The binder settles over a broad, mostly nonpolar face of its target, where helices lie beside the exposed edge of a sheet and positively charged side chains dot the rim. The target is methyltransferase-like 26 from jawed vertebrates (Gnathostomata), and the sequence shown may be one domain of it. The binder is a 65-residue miniprotein. Every structure and outcome here is computed by a prediction model, not measured, and real binding may differ.

Target sequence: MQVSAAAERNKEPILSVLRQYVDPGRPARVLELFRAAGHLLKPSALLIAYGPFAVNGQIFPQSNVDFDQALRSRNPEWGLRDTAVLEELGQANGLLLEKMVDMPANNKCLIFRKE

Starting binder sequence: MKILESINFEKFAEYAKHAIIFIINLDDDEKIYAVFDQLTEKMYLAKDEEEVEEILKKIKEEFEQ

This is the structural model for those sequences.
Amino acid sequence: MQVSAAAERNKEPILSVLRQYVDPGRPARVLELFRAAGHLLKPSALLIAYGPFAVNGQIFPQSNVDFDQALRSRNPEWGLRDTAVLEELGQANGLLLEKMVDMPANNKCLIFRKE
Amino acid sequence: MKILESINFEKFAEYAKHAIIFIINLDDDEKIYAVFDQLTEKMYLAKDEEEVEEILKKIKEEFEQ
Repeated sequence: MQVSAAAERNKEPILSVLRQYVDPGRPARVLELFRAAGHLLKPSALLIAYGPFAVNGQIFPQSNVDFDQALRSRNPEWGLRDTAVLEELGQANGLLLEKMVDMPANNKCLIFRKE
Repeated sequence: MKILESINFEKFAEYAKHAIIFIINLDDDEKIYAVFDQLTEKMYLAKDEEEVEEILKKIKEEFEQ
């Protein structure tokens, strides 16, 4: 008998698992979200990331460059997350970057599909 | 892509300067949201877009102070 974790679709059990990765007293890591999503999502389901990003170490346009610099001037470890890094995290967890969509306000949607 | 049309990104754009909004599309009509604050590296779970907006406002206020 085979039991698939993907057969569990009730939102409450999935929220319970995700809360194990979210701890208000500690920094969370994006990799843990990718790991959870890779575990929980059925084949062909989507993970979407929306916001401002760096792309392969490049930031565009100037307003995003200015914002990234403001973050880094407050703490050198801060700054925009890079789409190349997210793509690698996705691939490690069976989430393939299918499409990158340019959005208003210089934001992007990264669309990952569970293989 | 029809999933993108179902999500009101305009509502988030003002506040999403330093956050990444993750949408975990579990099934046809079931979504869970996670908001990652790029400034503090904190992550918040949200059950709907209204909670996402509340989280984004809090993050923006903390950044401006």

On the target, Val30, Leu33, Leu47 and Ala49 form a greasy patch, the strand through Leu46, Ile48 and Tyr50 offers its backbone, and Lys11, Lys42 and Arg81 supply positive charge. In the starting model, the binder's Phe22 fills the patch, its Ile21, Ile23 and Asn25 pair backbone to backbone with the target strand, and its Glu41 forms a salt bridge with Arg81. Each round below tests mutations against the current lead, the best design so far.

Does the Asp27→Glu + Phe63→Ala variant show enhanced predicted affinity over the starting design, which is the first lead?

Prediction: No, comparable. Binder Glu27 gains a salt bridge with target Lys42, which Asp27 only grazes. Ala63 gives up Phe63's contacts with target Phe67 and Leu71 and its backbone hydrogen bond to Arg74. Perhaps the new charge pairing offsets the lost aromatic contact. The lead stays as it is.

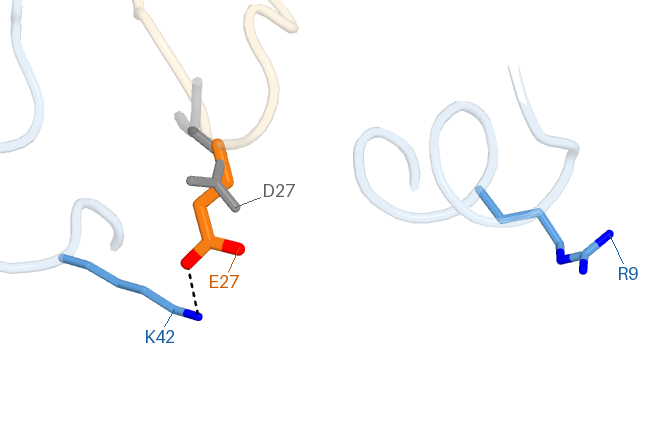
Close-up of Asp27→Glu near target Arg9 and Lys42, with the old side chain gray, the new one orange and the target's residues blue. Throughout, dashed lines are the polar contacts of just the one model drawn; the discussion ignores those that don't recur across predictions.

Comment on whether Phe22→Ser + Leu26→Phe + Tyr44→Arg favours or disfavours predicted binding to the target.

Prediction: It disfavours binding, by a large margin. In the lead, Phe22 sits among target Val30, Leu33, Phe34, Leu47 and Ala49, while Leu26 rests on Ile14. For the variant, the model finds no placement it can trust, so there are no new contacts to compare. Small, polar serine is probably a poor filler for a greasy patch, though the three mutations cannot be separated. The lead is unchanged.

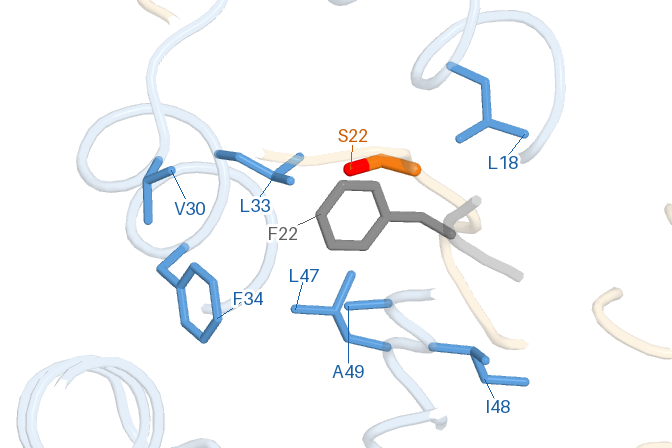
Close-up of Phe22→Ser with target Leu18, Val30, Leu33, Phe34, Leu47, Ile48 and Ala49.

Statement: Ala34→Val + Glu41→Gln would impair predicted recognition of the target. True?

Prediction: Not true; recognition would improve. Gln41 keeps the backbone pairing with target Ala28, replaces the salt bridge to Arg81 with a hydrogen bond, and now also rests on Trp78. Val34 makes only light contact with Leu18 and Leu33. One possible reason is that neutral glutamine is easier to bury against Trp78 than charged glutamate, but the pair was tested together. Both mutations are carried forward in a new lead.

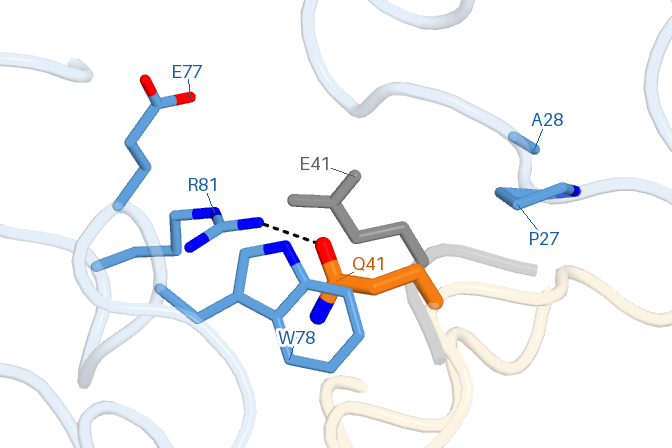
Close-up of Glu41→Gln with target Pro27, Ala28, Glu77, Trp78 and Arg81.

Does the Glu30→Thr + Lys42→Arg + Met43→Gln variant show enhanced predicted affinity over the current lead?

Prediction: No, diminished. Glu30's salt bridge with target Lys11 disappears, leaving Thr30 merely resting against that lysine. Met43 touches Ala28, Val30 and Leu33; Gln43 keeps Ala28 but trades the other two for Val22. Arg42 brushes Pro24 and Arg26. Lost charge pairing and a polar side chain in nonpolar surroundings could both contribute. The lead stands.

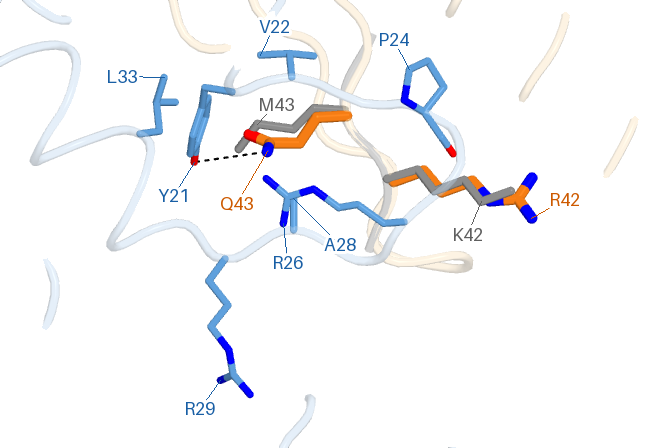
Close-up of Met43→Gln and Lys42→Arg with target Tyr21, Val22, Pro24, Arg26, Ala28, Arg29 and Leu33.

Comment on whether Ala16→Asn + His18→Asn + Ile32→Thr favours or disfavours predicted binding to the target.

Prediction: It does neither. Asn16 loses Ala16's contact with target Tyr50, and Thr32 only skims Leu15 and Leu18, where Ile32 leans on Lys11, Ile14 and Leu15. Asn18 still sits against Phe67, as His18 does. Elsewhere, binder Leu4 and Ile23 gain contact with Ile48, which may compensate. The lead is kept.

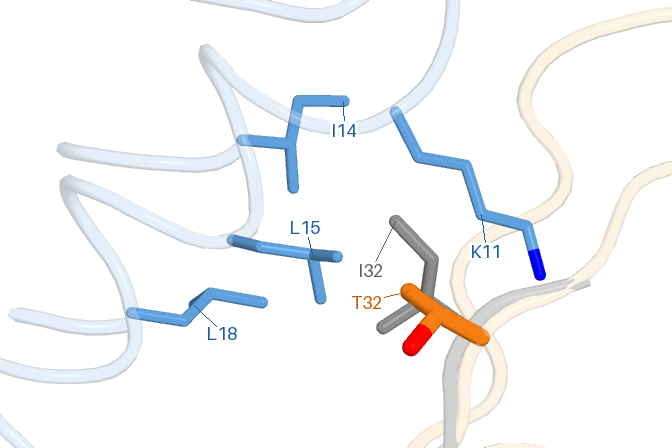
Close-up of Ile32→Thr with target Lys11, Ile14, Leu15 and Leu18.

Statement: Met1→Leu + Leu4→Phe + Leu39→Tyr would impair predicted recognition of the target. True?

Prediction: Not true; recognition stays steady. Leu1 keeps Ile111 but loses Lys99. Phe4 retains Leu4's contacts with target Val101, Cys109 and Ile111 and adds Met103. Tyr39 still covers Phe67, Leu71 and Arg74, and its backbone now hydrogen-bonds to Arg74. All three replacements are largely nonpolar, which probably explains why they are tolerated. The lead does not change.

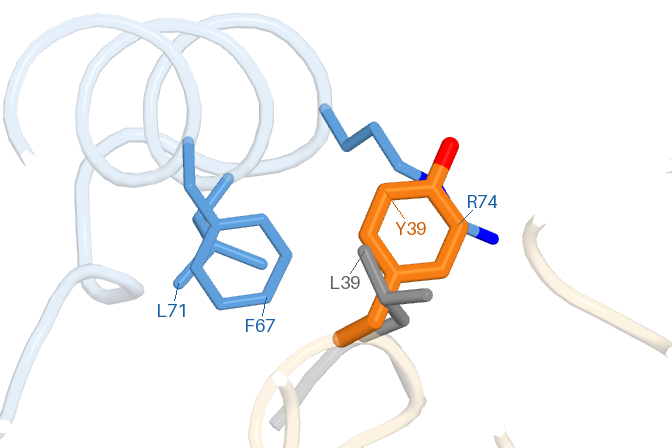
Close-up of Leu39→Tyr with target Phe67, Leu71 and Arg74.

Does the Phe9→Met + Ile23→Leu + Gln41→Tyr variant show enhanced predicted affinity over the current lead?

Prediction: No, diminished. Phe9 contacts target Tyr50, Met103 and Cys109, but Met9 holds only Tyr50. Leu23 keeps its backbone pairing with Ile48 and adds side-chain contact, while Tyr41 retains Gln41's contacts with Ala28, Trp78 and Arg81. The clearest loss is therefore at position 9, where an aromatic ring may suit the site better, although the mutations came together. The lead remains.

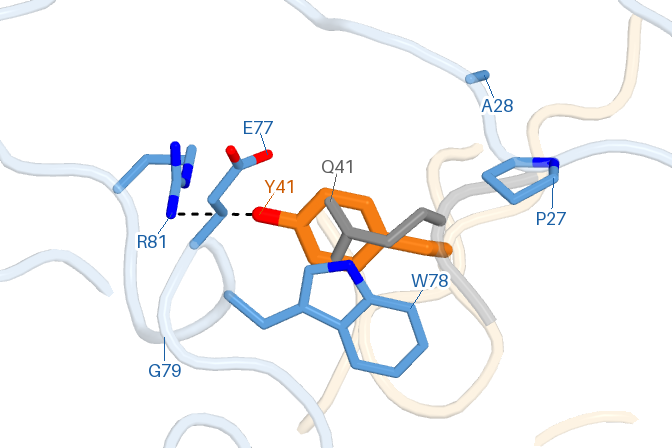
Close-up of Gln41→Tyr with target Pro27, Ala28, Glu77, Trp78, Gly79 and Arg81.

Comment on whether Lys42→Arg + Met43→Gln, this time with Glu30 left in place, favours or disfavours predicted binding to the target.

Prediction: It disfavours binding. The decline therefore does not require the loss of Glu30. Arg42's side chain hydrogen-bonds to the backbone of target Pro24, a gain, whereas Gln43 keeps Ala28 but loses Val30 and Leu33. Placing a polar side chain where a nonpolar one sat is the likelier cost. The lead holds.

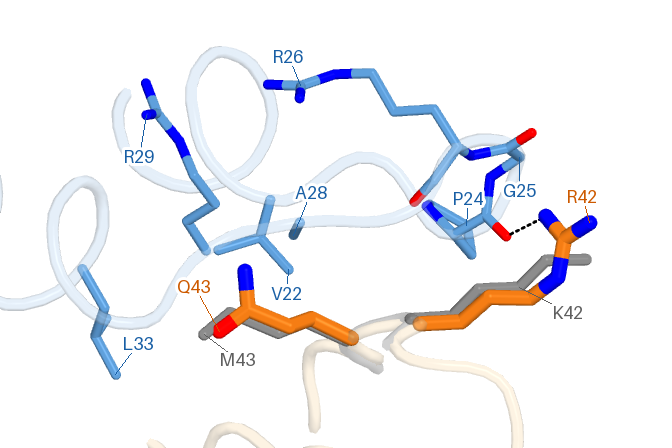
Close-up of Met43→Gln and Lys42→Arg with target Val22, Pro24, Gly25, Arg26, Ala28, Arg29 and Leu33.

Statement: Ile24→Phe + Asn25→Glu + Leu26→Gly would impair predicted recognition of the target. True?

Prediction: Not true; recognition stays steady. Ile24 meets only target Leu41, but the larger Phe24 reaches Ile14, Leu18, Leu33, Ala37, Leu41 and Leu47. Glu25 preserves the backbone pairing with Leu46 and adds a side-chain hydrogen bond to that residue's backbone. Gly26 loses Leu26's contact with Lys11. Why the added contacts bring no net gain is unclear. The lead is retained.

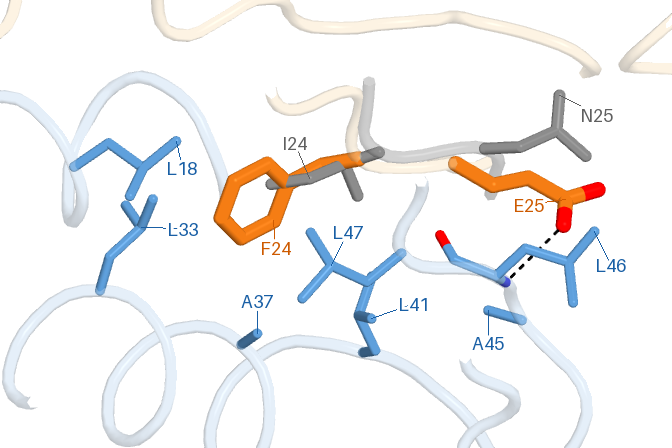
Close-up of Ile24→Phe and Asn25→Glu with target Leu18, Leu33, Ala37, Leu41, Ala45, Leu46 and Leu47.

Does the Ala16→Val + Ile23→Asp + Asn25→Val variant show enhanced predicted affinity over the current lead?

Prediction: No, diminished. The local contacts mostly survive: Val16 still meets target Tyr50, and Asp23 and Val25 still pair through their backbones with Ile48 and Leu46. Farther off, Ile21 loses its side-chain contact with Tyr50, and Gln41 its hydrogen bond to Arg81. A charged aspartate near nonpolar Ile48 is one plausible cost, but the contacts do not settle it. The lead is not replaced.

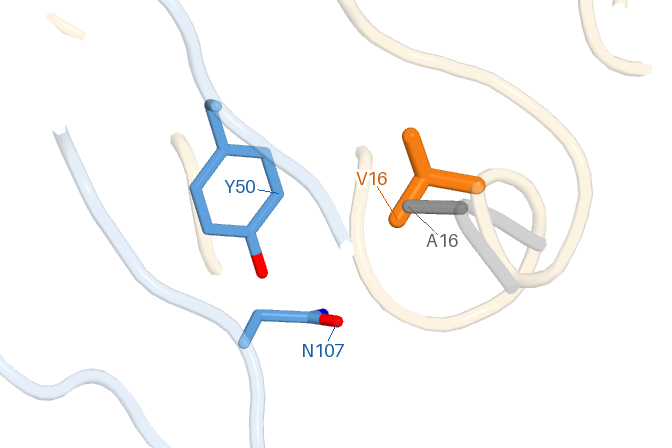
Close-up of Ala16→Val with target Tyr50 and Asn107.

Comment on whether Ile20→Leu + Phe36→Trp + Gln38→Leu favours or disfavours predicted binding to the target.

Prediction: It does neither. Leu20 keeps target Phe53, gives up Arg81 and picks up Gly51 and Pro52. Trp36 holds Val30 and adds Arg81. Leu38 stays on Phe67 but leaves Leu71, and Gln41 loses its hydrogen bond to Arg81. Gains and losses seem roughly to balance. The lead carries on.

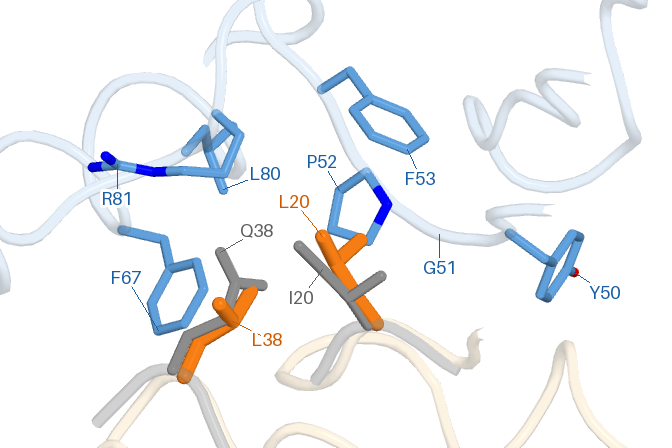
Close-up of Ile20→Leu and Gln38→Leu with target Tyr50, Gly51, Pro52, Phe53, Phe67, Leu80 and Arg81.

Statement: Phe12→Leu + Ala13→Gly would impair predicted recognition of the target. True?

Prediction: True, recognition would be impaired. Yet both positions sit at the margin: Phe12 only skims target Tyr50, and Leu12 loses even that. Gly13 still brushes Tyr50 and Asn107 but no longer Ala105. Binder Ile3 and Leu4 also lose contacts with Leu46 and Val101. Such slight local changes do not explain the decline. The lead survives.

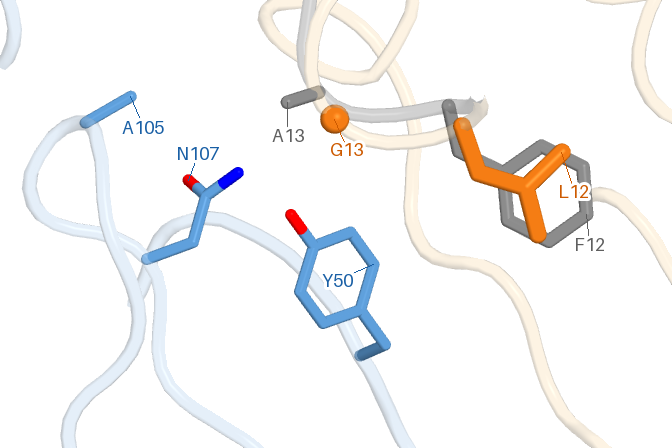
Close-up of Ala13→Gly and Phe12→Leu with target Tyr50, Ala105 and Asn107.

Does the Lys17→Gln + His18→Tyr + Ala19→Ser variant show enhanced predicted affinity over the current lead?

Prediction: Yes, enhanced. The contacts hardly move. Tyr18 sits against target Phe67 just as His18 does, Gln17 lightly meets Pro52 and Phe67, and Ser19 grazes Tyr50, Gly51 and Pro52 as Ala19 does. Tyrosine's larger aromatic ring may suit Phe67 better, but no single mutation can be credited. All three join the new lead.

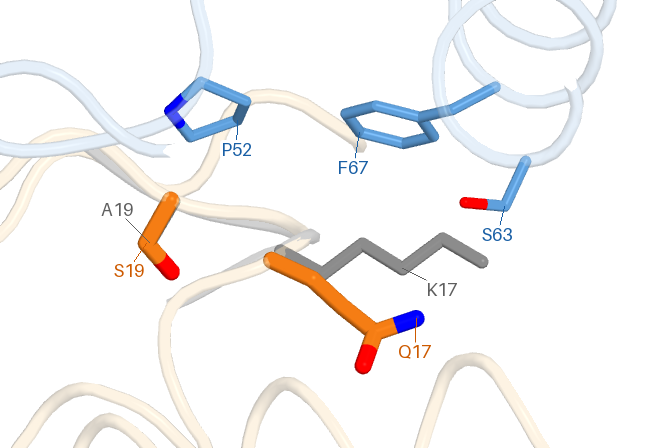
Close-up of Lys17→Gln and Ala19→Ser with target Pro52, Ser63 and Phe67.

Comment on whether Lys42→Arg + Lys47→Glu favours or disfavours predicted binding to the target.

Prediction: It does neither. Arg42 keeps Lys42's side-chain hydrogen bond to the backbone of target Pro24 and adds contact with Arg26. Position 47 has no steady contact before or after. Lysine and arginine are both positively charged, which probably makes them interchangeable here. The lead is untouched.

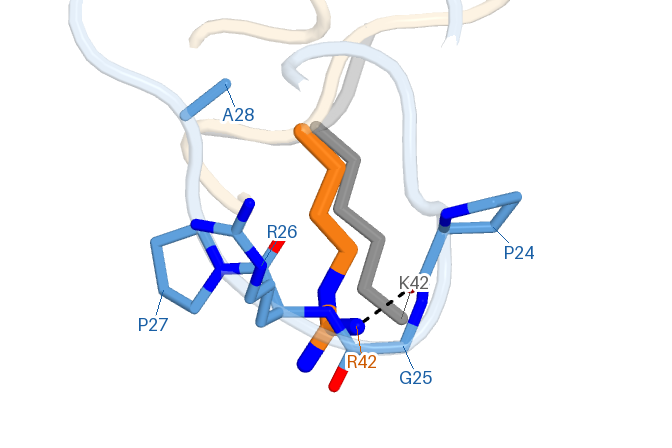
Close-up of Lys42→Arg with target Pro24, Gly25, Arg26, Pro27 and Ala28.

Statement: Leu4→Ala + Tyr18→Ile + Ser19→Gln would impair predicted recognition of the target. True?

Prediction: True, recognition would be severely impaired. Leu4 rests on target Val101 and Ile111; Ala4 only grazes Ile111. Ile18 keeps Phe67 and adds Leu71, and Gln19 matches Ser19's light contacts. Binder Ile3, Ala16 and Gln38 also lose contacts. Shrinking the nonpolar side chain at position 4 is a likely contributor, though not an isolated one. The lead persists.

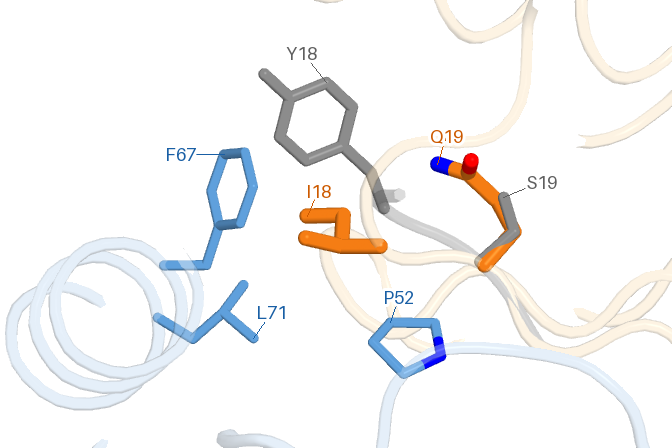
Close-up of Tyr18→Ile and Ser19→Gln with target Pro52, Phe67 and Leu71.

Does the Gln38→Leu + Gln41→Gly variant show enhanced predicted affinity over the current lead?

Prediction: No, diminished. Gly41 keeps the backbone pairing with target Ala28 but, having no side chain, loses Pro27, Trp78 and the hydrogen bond to Arg81. Leu38 swaps Leu71 for Pro52 while staying on Phe67. The missing side chain at 41 is the more visible loss, though the two mutations are not separated. The lead is again kept.

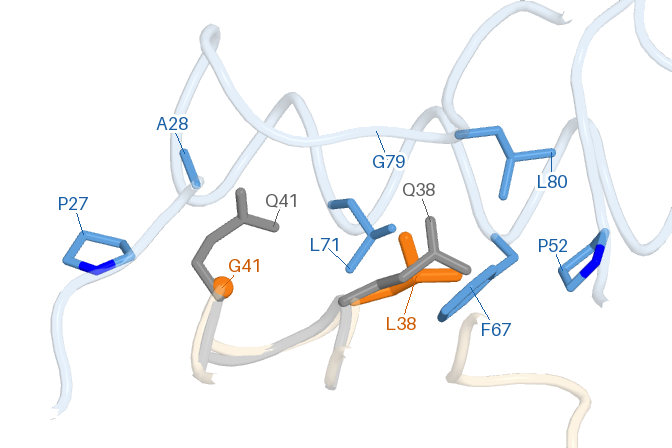
Close-up of Gln38→Leu and Gln41→Gly with target Pro27, Ala28, Pro52, Phe67, Leu71, Gly79 and Leu80.

The best design overall is therefore the lead carrying Ala34→Val, Glu41→Gln, Lys17→Gln, His18→Tyr and Ala19→Ser. It is predicted to bind far better than the starting design.

Final binder sequence: MKILESINFEKFAEYAQYSIIFIINLDDDEKIYVVFDQLTQKMYLAKDEEEVEEILKKIKEEFEQ

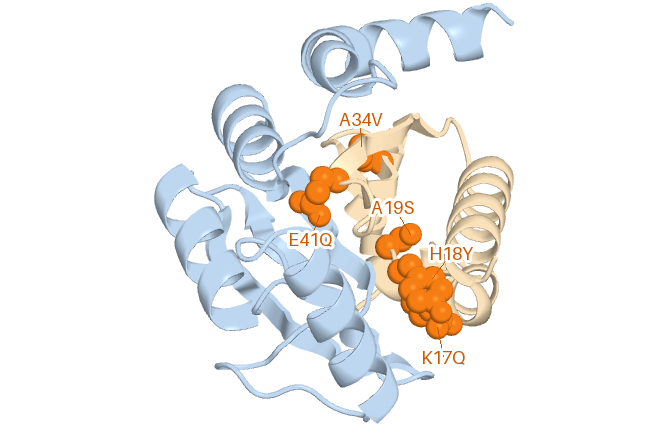
The whole final complex, with the target pale blue, the binder pale orange and the side chains that differ from the start shown as orange spheres.

What does this target want from a binder? The predictions favor nonpolar side chains at the core: Phe22 over the Val30, Leu33, Leu47 and Ala49 patch, Met43 by Ala28 and Leu33, and a leucine or phenylalanine at position 4 by Val101 and Ile111. Serine at 22 and alanine at 4 each appear in a steep decline, and glutamine at 43 in two plain ones, always alongside other mutations. Phe9 also looks worth keeping. Backbone pairing by positions 21, 23 and 25 with the target strand anchors the model, but round after round shows that preserving it is not enough.

At the rim, a glutamine at 41 that reaches both Trp78 and Arg81 looks useful, and glycine there looks unwise. Tyrosine at 18 belongs to a favorable set beside Phe67, while either lysine or arginine seems to serve at 42, near Pro24. Avoid putting polar side chains into the greasy patch or trimming the side chains that fill it, and treat lessons from combined mutations as provisional.